Nanobody variants against a Hymenobacter STAS/SEC14 domain-containing protein

The nanobody covered a helical stretch of its target, a STAS/SEC14 domain-containing protein from Hymenobacter, along with the glycine-rich loop and the strand that followed. The helix presented leucine and methionine side chains among charged ones.

Target sequence: MSPSTIYFQSAAGLVLEHTLDRYAELRYLPSKRQPGELATLLTQLGRLLLARGWHKFLSDNRQMTPYSADEKQWFTSQWLPGLVPRPNPLTGVVILPEQVVARLSFLEMSMKAGGGSLRYRTFHELDEALAYLVATE

Starting nanobody sequence: EVQLVESGGGVVQPGGSLRLSCAASGFTFSGYRLYWYRQAAGIERELIASIDEGGFTDYVDSVKGRFTISRDNSENTMYLQMNSLRAEDTGLYYCAAPRWDGEINSVYWGQGTLVTVSS

Structure prediction before any mutation:
Amino acid sequence: MSPSTIYFQSAAGLVLEHTLDRYAELRYLPSKRQPGELATLLTQLGRLLLARGWHKFLSDNRQMTPYSADEKQWFTSQWLPGLVPRPNPLTGVVILPEQVVARLSFLEMSMKAGGGSLRYRTFHELDEALAYLVATE
Amino acid sequence: EVQLVESGGGVVQPGGSLRLSCAASGFTFSGYRLYWYRQAAGIERELIASIDEGGFTDYVDSVKGRFTISRDNSENTMYLQMNSLRAEDTGLYYCAAPRWDGEINSVYWGQGTLVTVSS
């Protein structure tokens, strides 16, 4: 695995840059998120992707805590439709949350993102997600 | 044209079992994650189970251990085996599949099959 650099960090997670392999990584931490922290993470991810001209990212959601109602509303109304600046098209390679409630919420929201420029591909294990990510242009 | 058709609903006593089916036409299930939803009267439709293209399953806590989702890609059909049924399982059961054809509506829905659990 190539070295990474922290692009952005908060209690909610990290946005990491993998310059040699040309992808961004979003890594959620297990802390309870404060209002706006999810939106900030995804906004910073979008900024990194645009700055580098990258169209794929790894999202490590394994330690993610369940979404709040406000987070679900923001994710579906702002992030999924592309109202947060980010590349178009964009592929998100996701390692699914270990907590069932978080995992089912993500799956439901991402199913409704069809027809948009953001496509999610989901995996249960890091090595499977990385194999897909490396093979994706 | 795409159709998802649920079947297998009916009236059962508490503790009973039912097996629901979802057959697709005009759409091939292989390669897609598939979903079962249910809707009780006066309540929003809720996701209860999911199965990915490789067969990995997820369930909400209220059905885990009692319901089993499965798929048979060669028959283009998804199933929901429901055991140990309870009164609160009463409702319309829908299958759902994502679409990627550029339409605003990104989800194919079936018409639903009614499950009634009554003593």

All structures and changes in binding described here were computed, not measured. Residues are numbered sequentially along each chain, not by an antibody scheme.

In the starting complex, the nanobody's framework residues Tyr37 and Leu47 lay against the helix, while its three binding loops, CDR1 to CDR3, reached the helix and residues beyond it. Each round was compared with the working design, the best sequence up to that point.

Round 1 made the replacement Asp58→Gln in CDR2, and predicted binding went down sharply. Asp58 had rested against the target's Arg103 and Leu104 and formed a salt bridge with the arginine. The variant could not be placed reliably on the target, so its contacts were unknown. Glutamine can form hydrogen bonds but is neutral, which suggested that the lost charge mattered. Asp58 stayed.

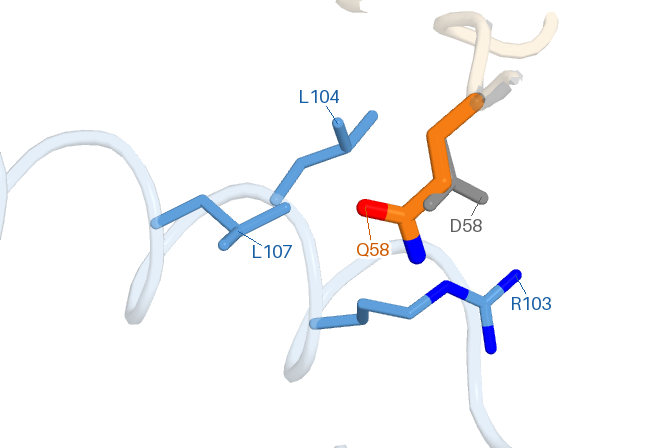
Asp58→Gln laid onto the earlier pose, with the old side chain gray, the new one orange, and target residues Arg103, Leu104 and Leu107 blue. Only one of the repeated predictions is pictured each time, with dashes for its possible hydrogen bonds; some don't hold up in repeat predictions, and the text doesn't count them.

In round 2, the Asn105→Gln variant was predicted to bind more strongly. Asn105, in CDR3, had made no steady contact, whereas glutamine hydrogen-bonded to the backbone of the target's Ser110 and Met111. Its extra methylene probably brought the amide within reach of the end of the helix. Elsewhere, the binder's Tyr37 gained packing against target Lys112, and its Ile104 against target Gly115. Gln105 entered the working design.

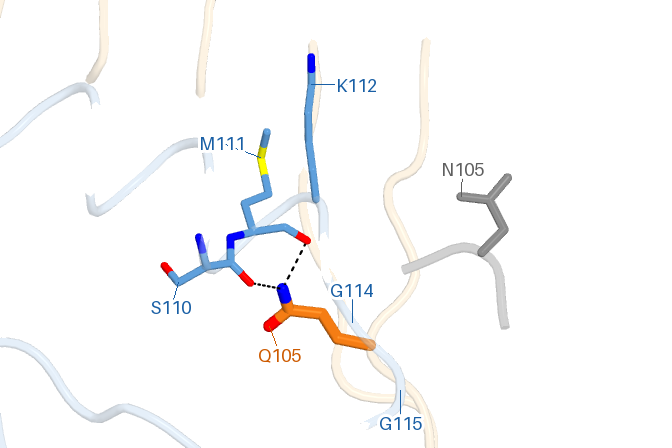
Asn105→Gln, with the old binder laid onto the new pose, beside target Ser110, Met111, Lys112, Gly114 and Gly115.

What happened to modelled binding with Phe29→Ile, in round 3, was that it went up. Neither side chain at this CDR1 position touched the target consistently, so the contacts did not explain the gain, though an effect on loop shape was possible. Ile29 was carried forward.

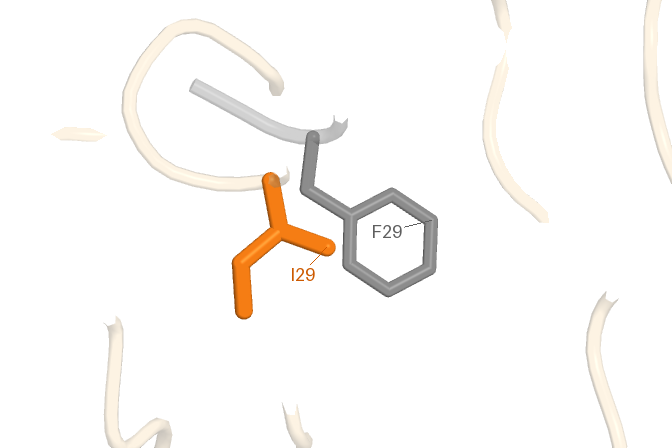
Phe29→Ile, with no target residue close enough to be drawn.

Round 4 brought Pro98→Glu in CDR3: computed binding fell steeply. Proline had sat against the target's Met111, and the variant gave no dependable pose. Glutamate would put a charge beside a nonpolar side chain and free a backbone that proline had restrained, and either could have hurt. Pro98 was kept.

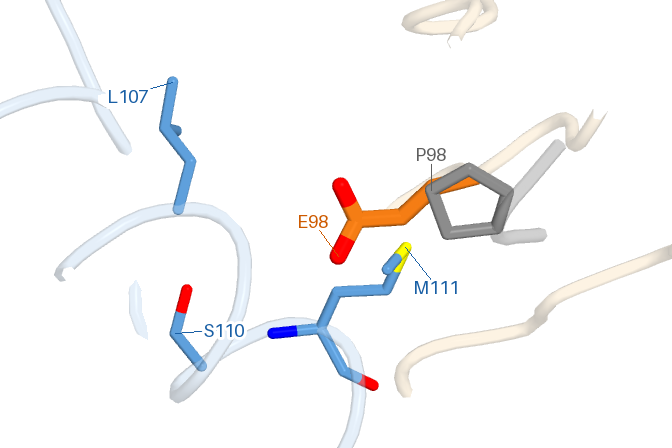
Pro98→Glu laid onto the earlier pose, near target Leu107, Ser110 and Met111.

The Asp58→Ser variant of round 5 was predicted to bind far less strongly. No trustworthy arrangement of the complex emerged. Serine is polar, but short and uncharged, so it presumably could not replace aspartate's pairing with the target's Arg103. The working design was unchanged.

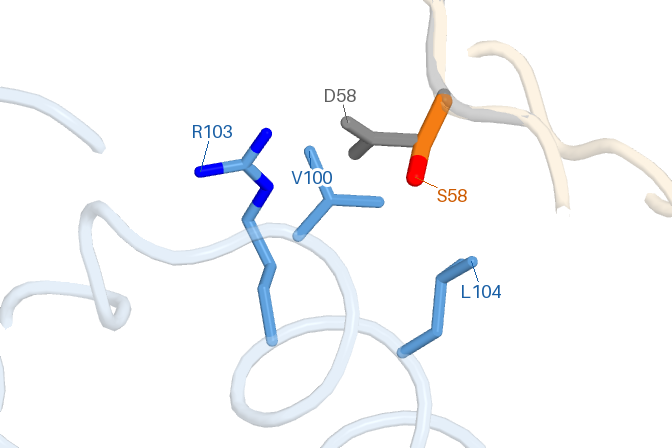
Asp58→Ser laid onto the earlier pose, near target Val100, Arg103 and Leu104.

With Asp58→Thr in round 6, expected binding went far down, and the nanobody's placement was again uncertain. Threonine adds a methyl group that might have suited the target's Leu104, but like serine it cannot form a salt bridge with Arg103. It was set aside.

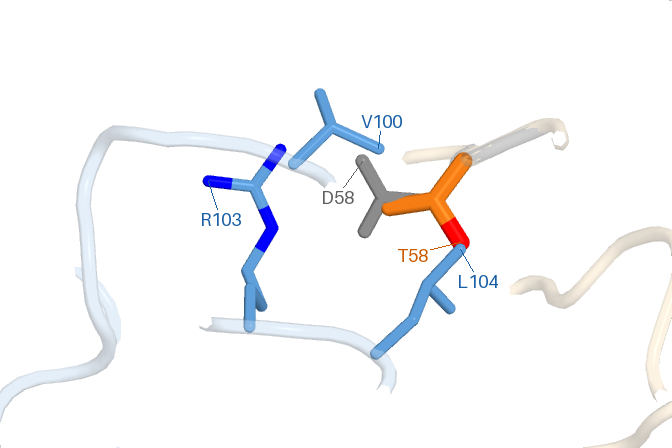
Asp58→Thr on the earlier pose, beside target Val100, Arg103 and Leu104.

Round 7 tried Arg33→Tyr in CDR1: predicted binding dropped heavily. Arg33 had leaned on the target's Leu107, a reminder that arginine has a long hydrocarbon stem as well as a charge. The variant had no reliable pose to inspect, but a rigid, neutral ring may have been a poor substitute for that flexible, charged chain. Arg33 remained.

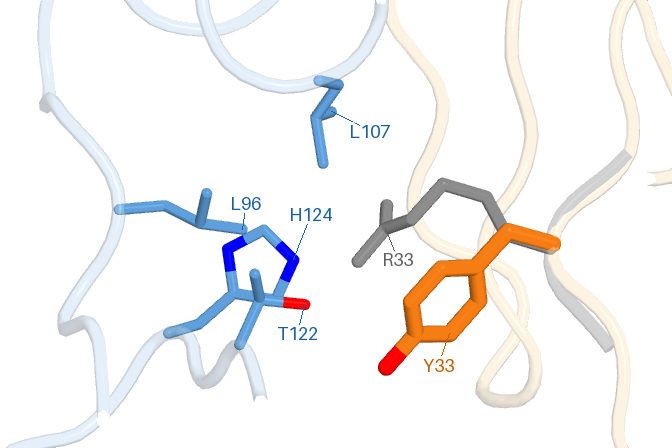
Arg33→Tyr laid onto the earlier pose, near target Leu96, Leu107, Thr122 and His124.

In round 8, the Asp58→Ala variant was computed to bind much more weakly and was discarded. Its position on the target was unresolved. Alanine removes the carboxylate that had paired with the target's Arg103 without adding bulk. Since neutral residues small and large had fared alike here, lost charge was a likelier explanation than crowding.

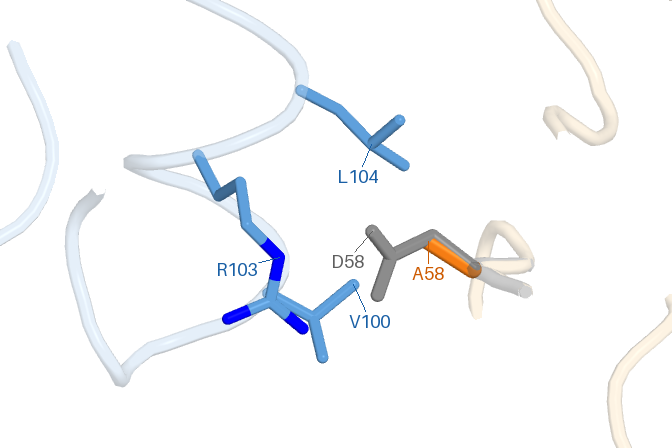
Asp58→Ala on the earlier pose, with target Val100, Arg103 and Leu104.

What happened with Tyr59→Val in round 9 was that predicted binding stayed about level. Both side chains at this CDR2 position only grazed the target's Val100 and Leu104, so the ring apparently contributed little, despite lying next to the binder's Asp58. The working design kept Tyr59.

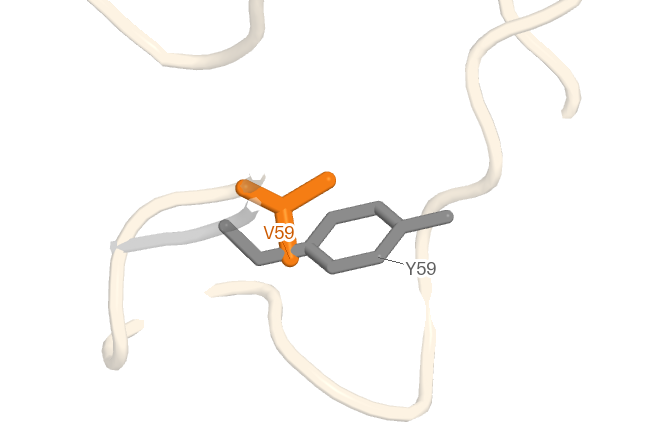
Tyr59→Val, with no target residue near enough to be drawn.

Round 10 introduced Trp100→Phe in CDR3: modelled binding went down. Tryptophan had lain against Arg119 on the target's strand, while phenylalanine made no lasting contact. The broad, electron-rich indole is generally a good partner for arginine, and the smaller ring probably lacked its reach. Trp100 was retained.

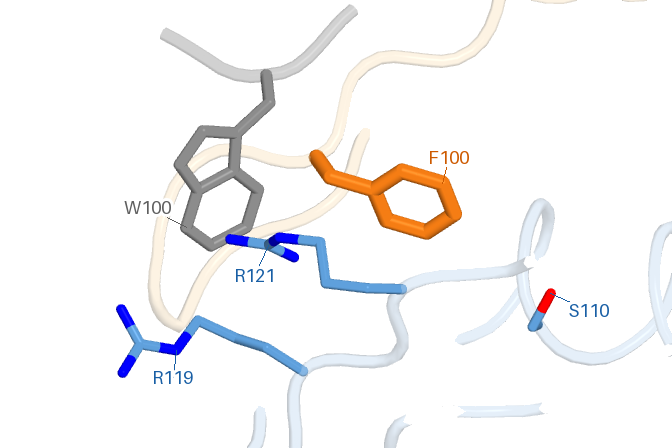
Trp100→Phe beside target Ser110, Arg119 and Arg121.

The Tyr35→Arg variant of round 11 was expected to bind far less strongly. Tyr35, in CDR1, had packed against the target's Met111, and no convincing pose was found with arginine. Aromatic rings pair well with methionine, so the result suggested, as Pro98→Glu had, that charge was unwelcome around this residue. Tyr35 stayed.

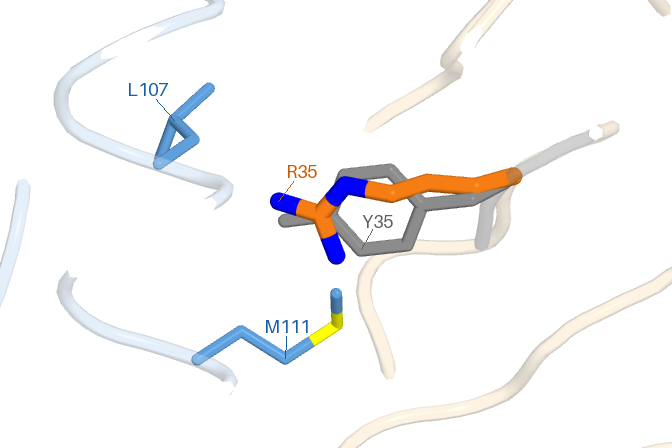
Tyr35→Arg laid onto the earlier pose, near target Leu107 and Met111.

With Arg33→Gln in round 12, computed binding fell a long way. Where arginine had packed against the target's Leu107, glutamine only brushed Leu107 and Thr122. Taken with the tyrosine result, this pointed to a need for arginine's long, flexible shape, its charge, or both. The replacement was dropped.

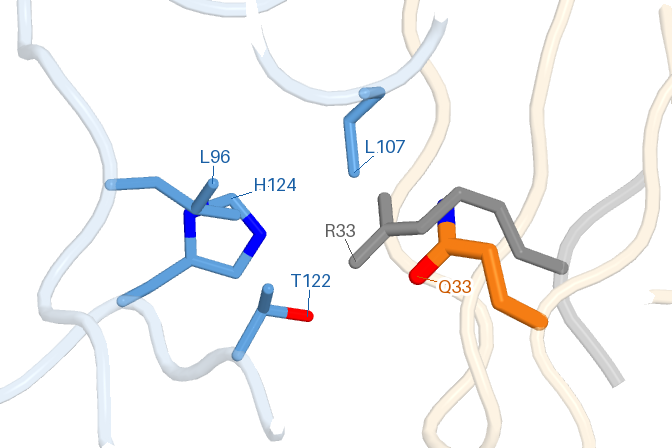
Arg33→Gln beside target Leu96, Leu107, Thr122 and His124.

Round 13 tested Ser50→Gly in CDR2: predicted binding went down sharply. Serine had made only glancing contact with the target's Leu104, and the variant could not be positioned with confidence. So light a contact did not account for the loss, though glycine may have loosened the backbone supporting the loop. Ser50 was kept.

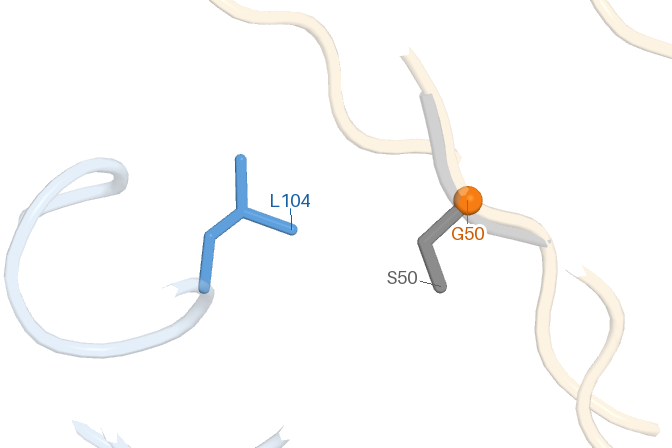
Ser50→Gly laid onto the earlier pose, near target Leu104.

In round 14, the Phe56→His variant was predicted to bind less strongly. Phenylalanine, in CDR2, had rested on both Arg103 and His124 of the target. Histidine kept the His124 packing and added a hydrogen bond to it, but lost Arg103. The new bond apparently did not repay the loss of the larger, nonpolar ring, and Phe56 remained.

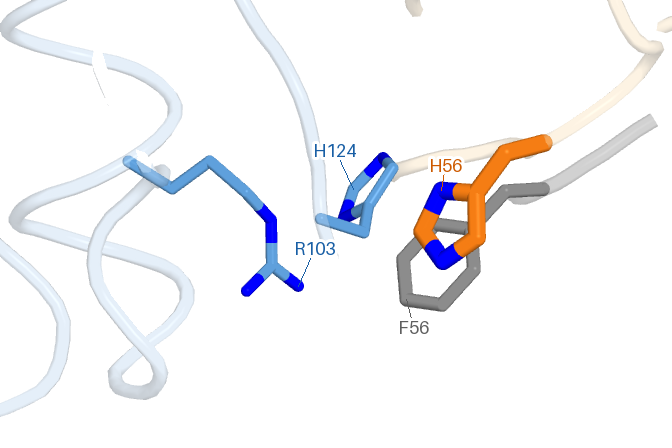
Phe56→His beside target Arg103 and His124.

What happened to modelled binding with Ile104→Gln, in round 15, was that it went up. In the working design this CDR3 isoleucine only skimmed the target's Gly115, and glutamine lightly touched both Gly115 and Gly116. The contacts changed too little to explain the gain, although a polar side chain may have better suited the exposed backbone of a glycine-rich loop. Gln104 was adopted.

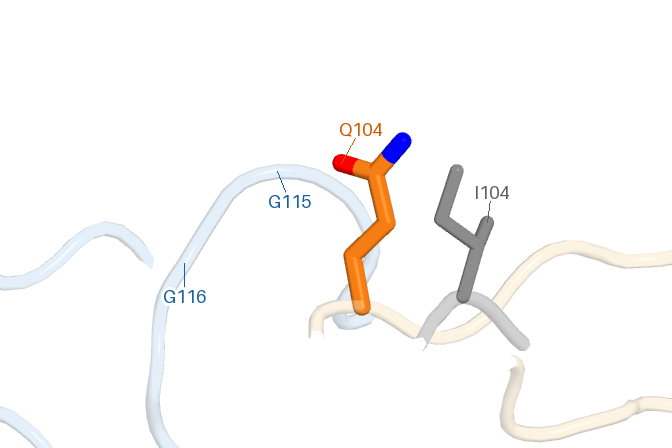
Ile104→Gln beside target Gly115 and Gly116.

The best design overall carried Phe29→Ile + Ile104→Gln + Asn105→Gln. It was predicted to bind far better than the start, with a confidently modelled interface.

Final nanobody sequence: EVQLVESGGGVVQPGGSLRLSCAASGFTISGYRLYWYRQAAGIERELIASIDEGGFTDYVDSVKGRFTISRDNSENTMYLQMNSLRAEDTGLYYCAAPRWDGEQQSVYWGQGTLVTVSS

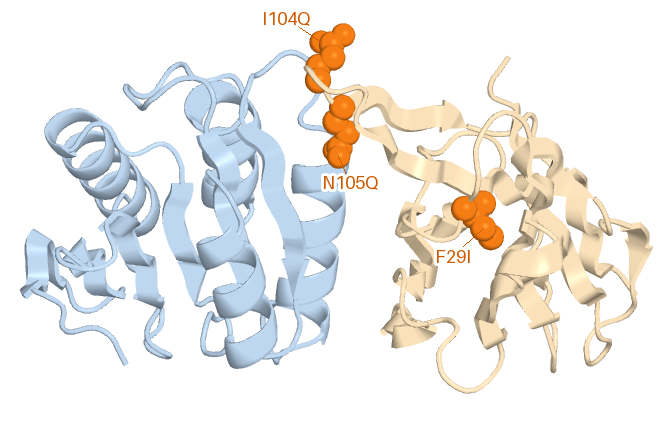
The whole final complex, with the target pale blue, the binder pale orange, and side chains that differ from the start as orange spheres.

Against this target, the predictions favored a binder that covered the helix's nonpolar side chains and paired with its arginine. That meant a negatively charged Asp58 facing target Arg103, a long Arg33 across target Leu107, and uncharged Tyr35 and Pro98 around target Met111. Large aromatic rings were preferred on either side, with Phe56 against target Arg103 and His124, and Trp100 against target Arg119. Glutamine was favored at binder position 105, where it reached the target's backbone, and at 104 beside the glycine loop, as was isoleucine at 29, away from the interface. The binder's Tyr37, Leu47, Asp52 and Val107 also made contacts in the final complex, but were never varied.

The predictions argued against neutralizing Asp58, exchanging Arg33 for a shorter or aromatic residue, placing charge beside the target's Met111, shrinking the rings at 56 and 100, or putting glycine at 50.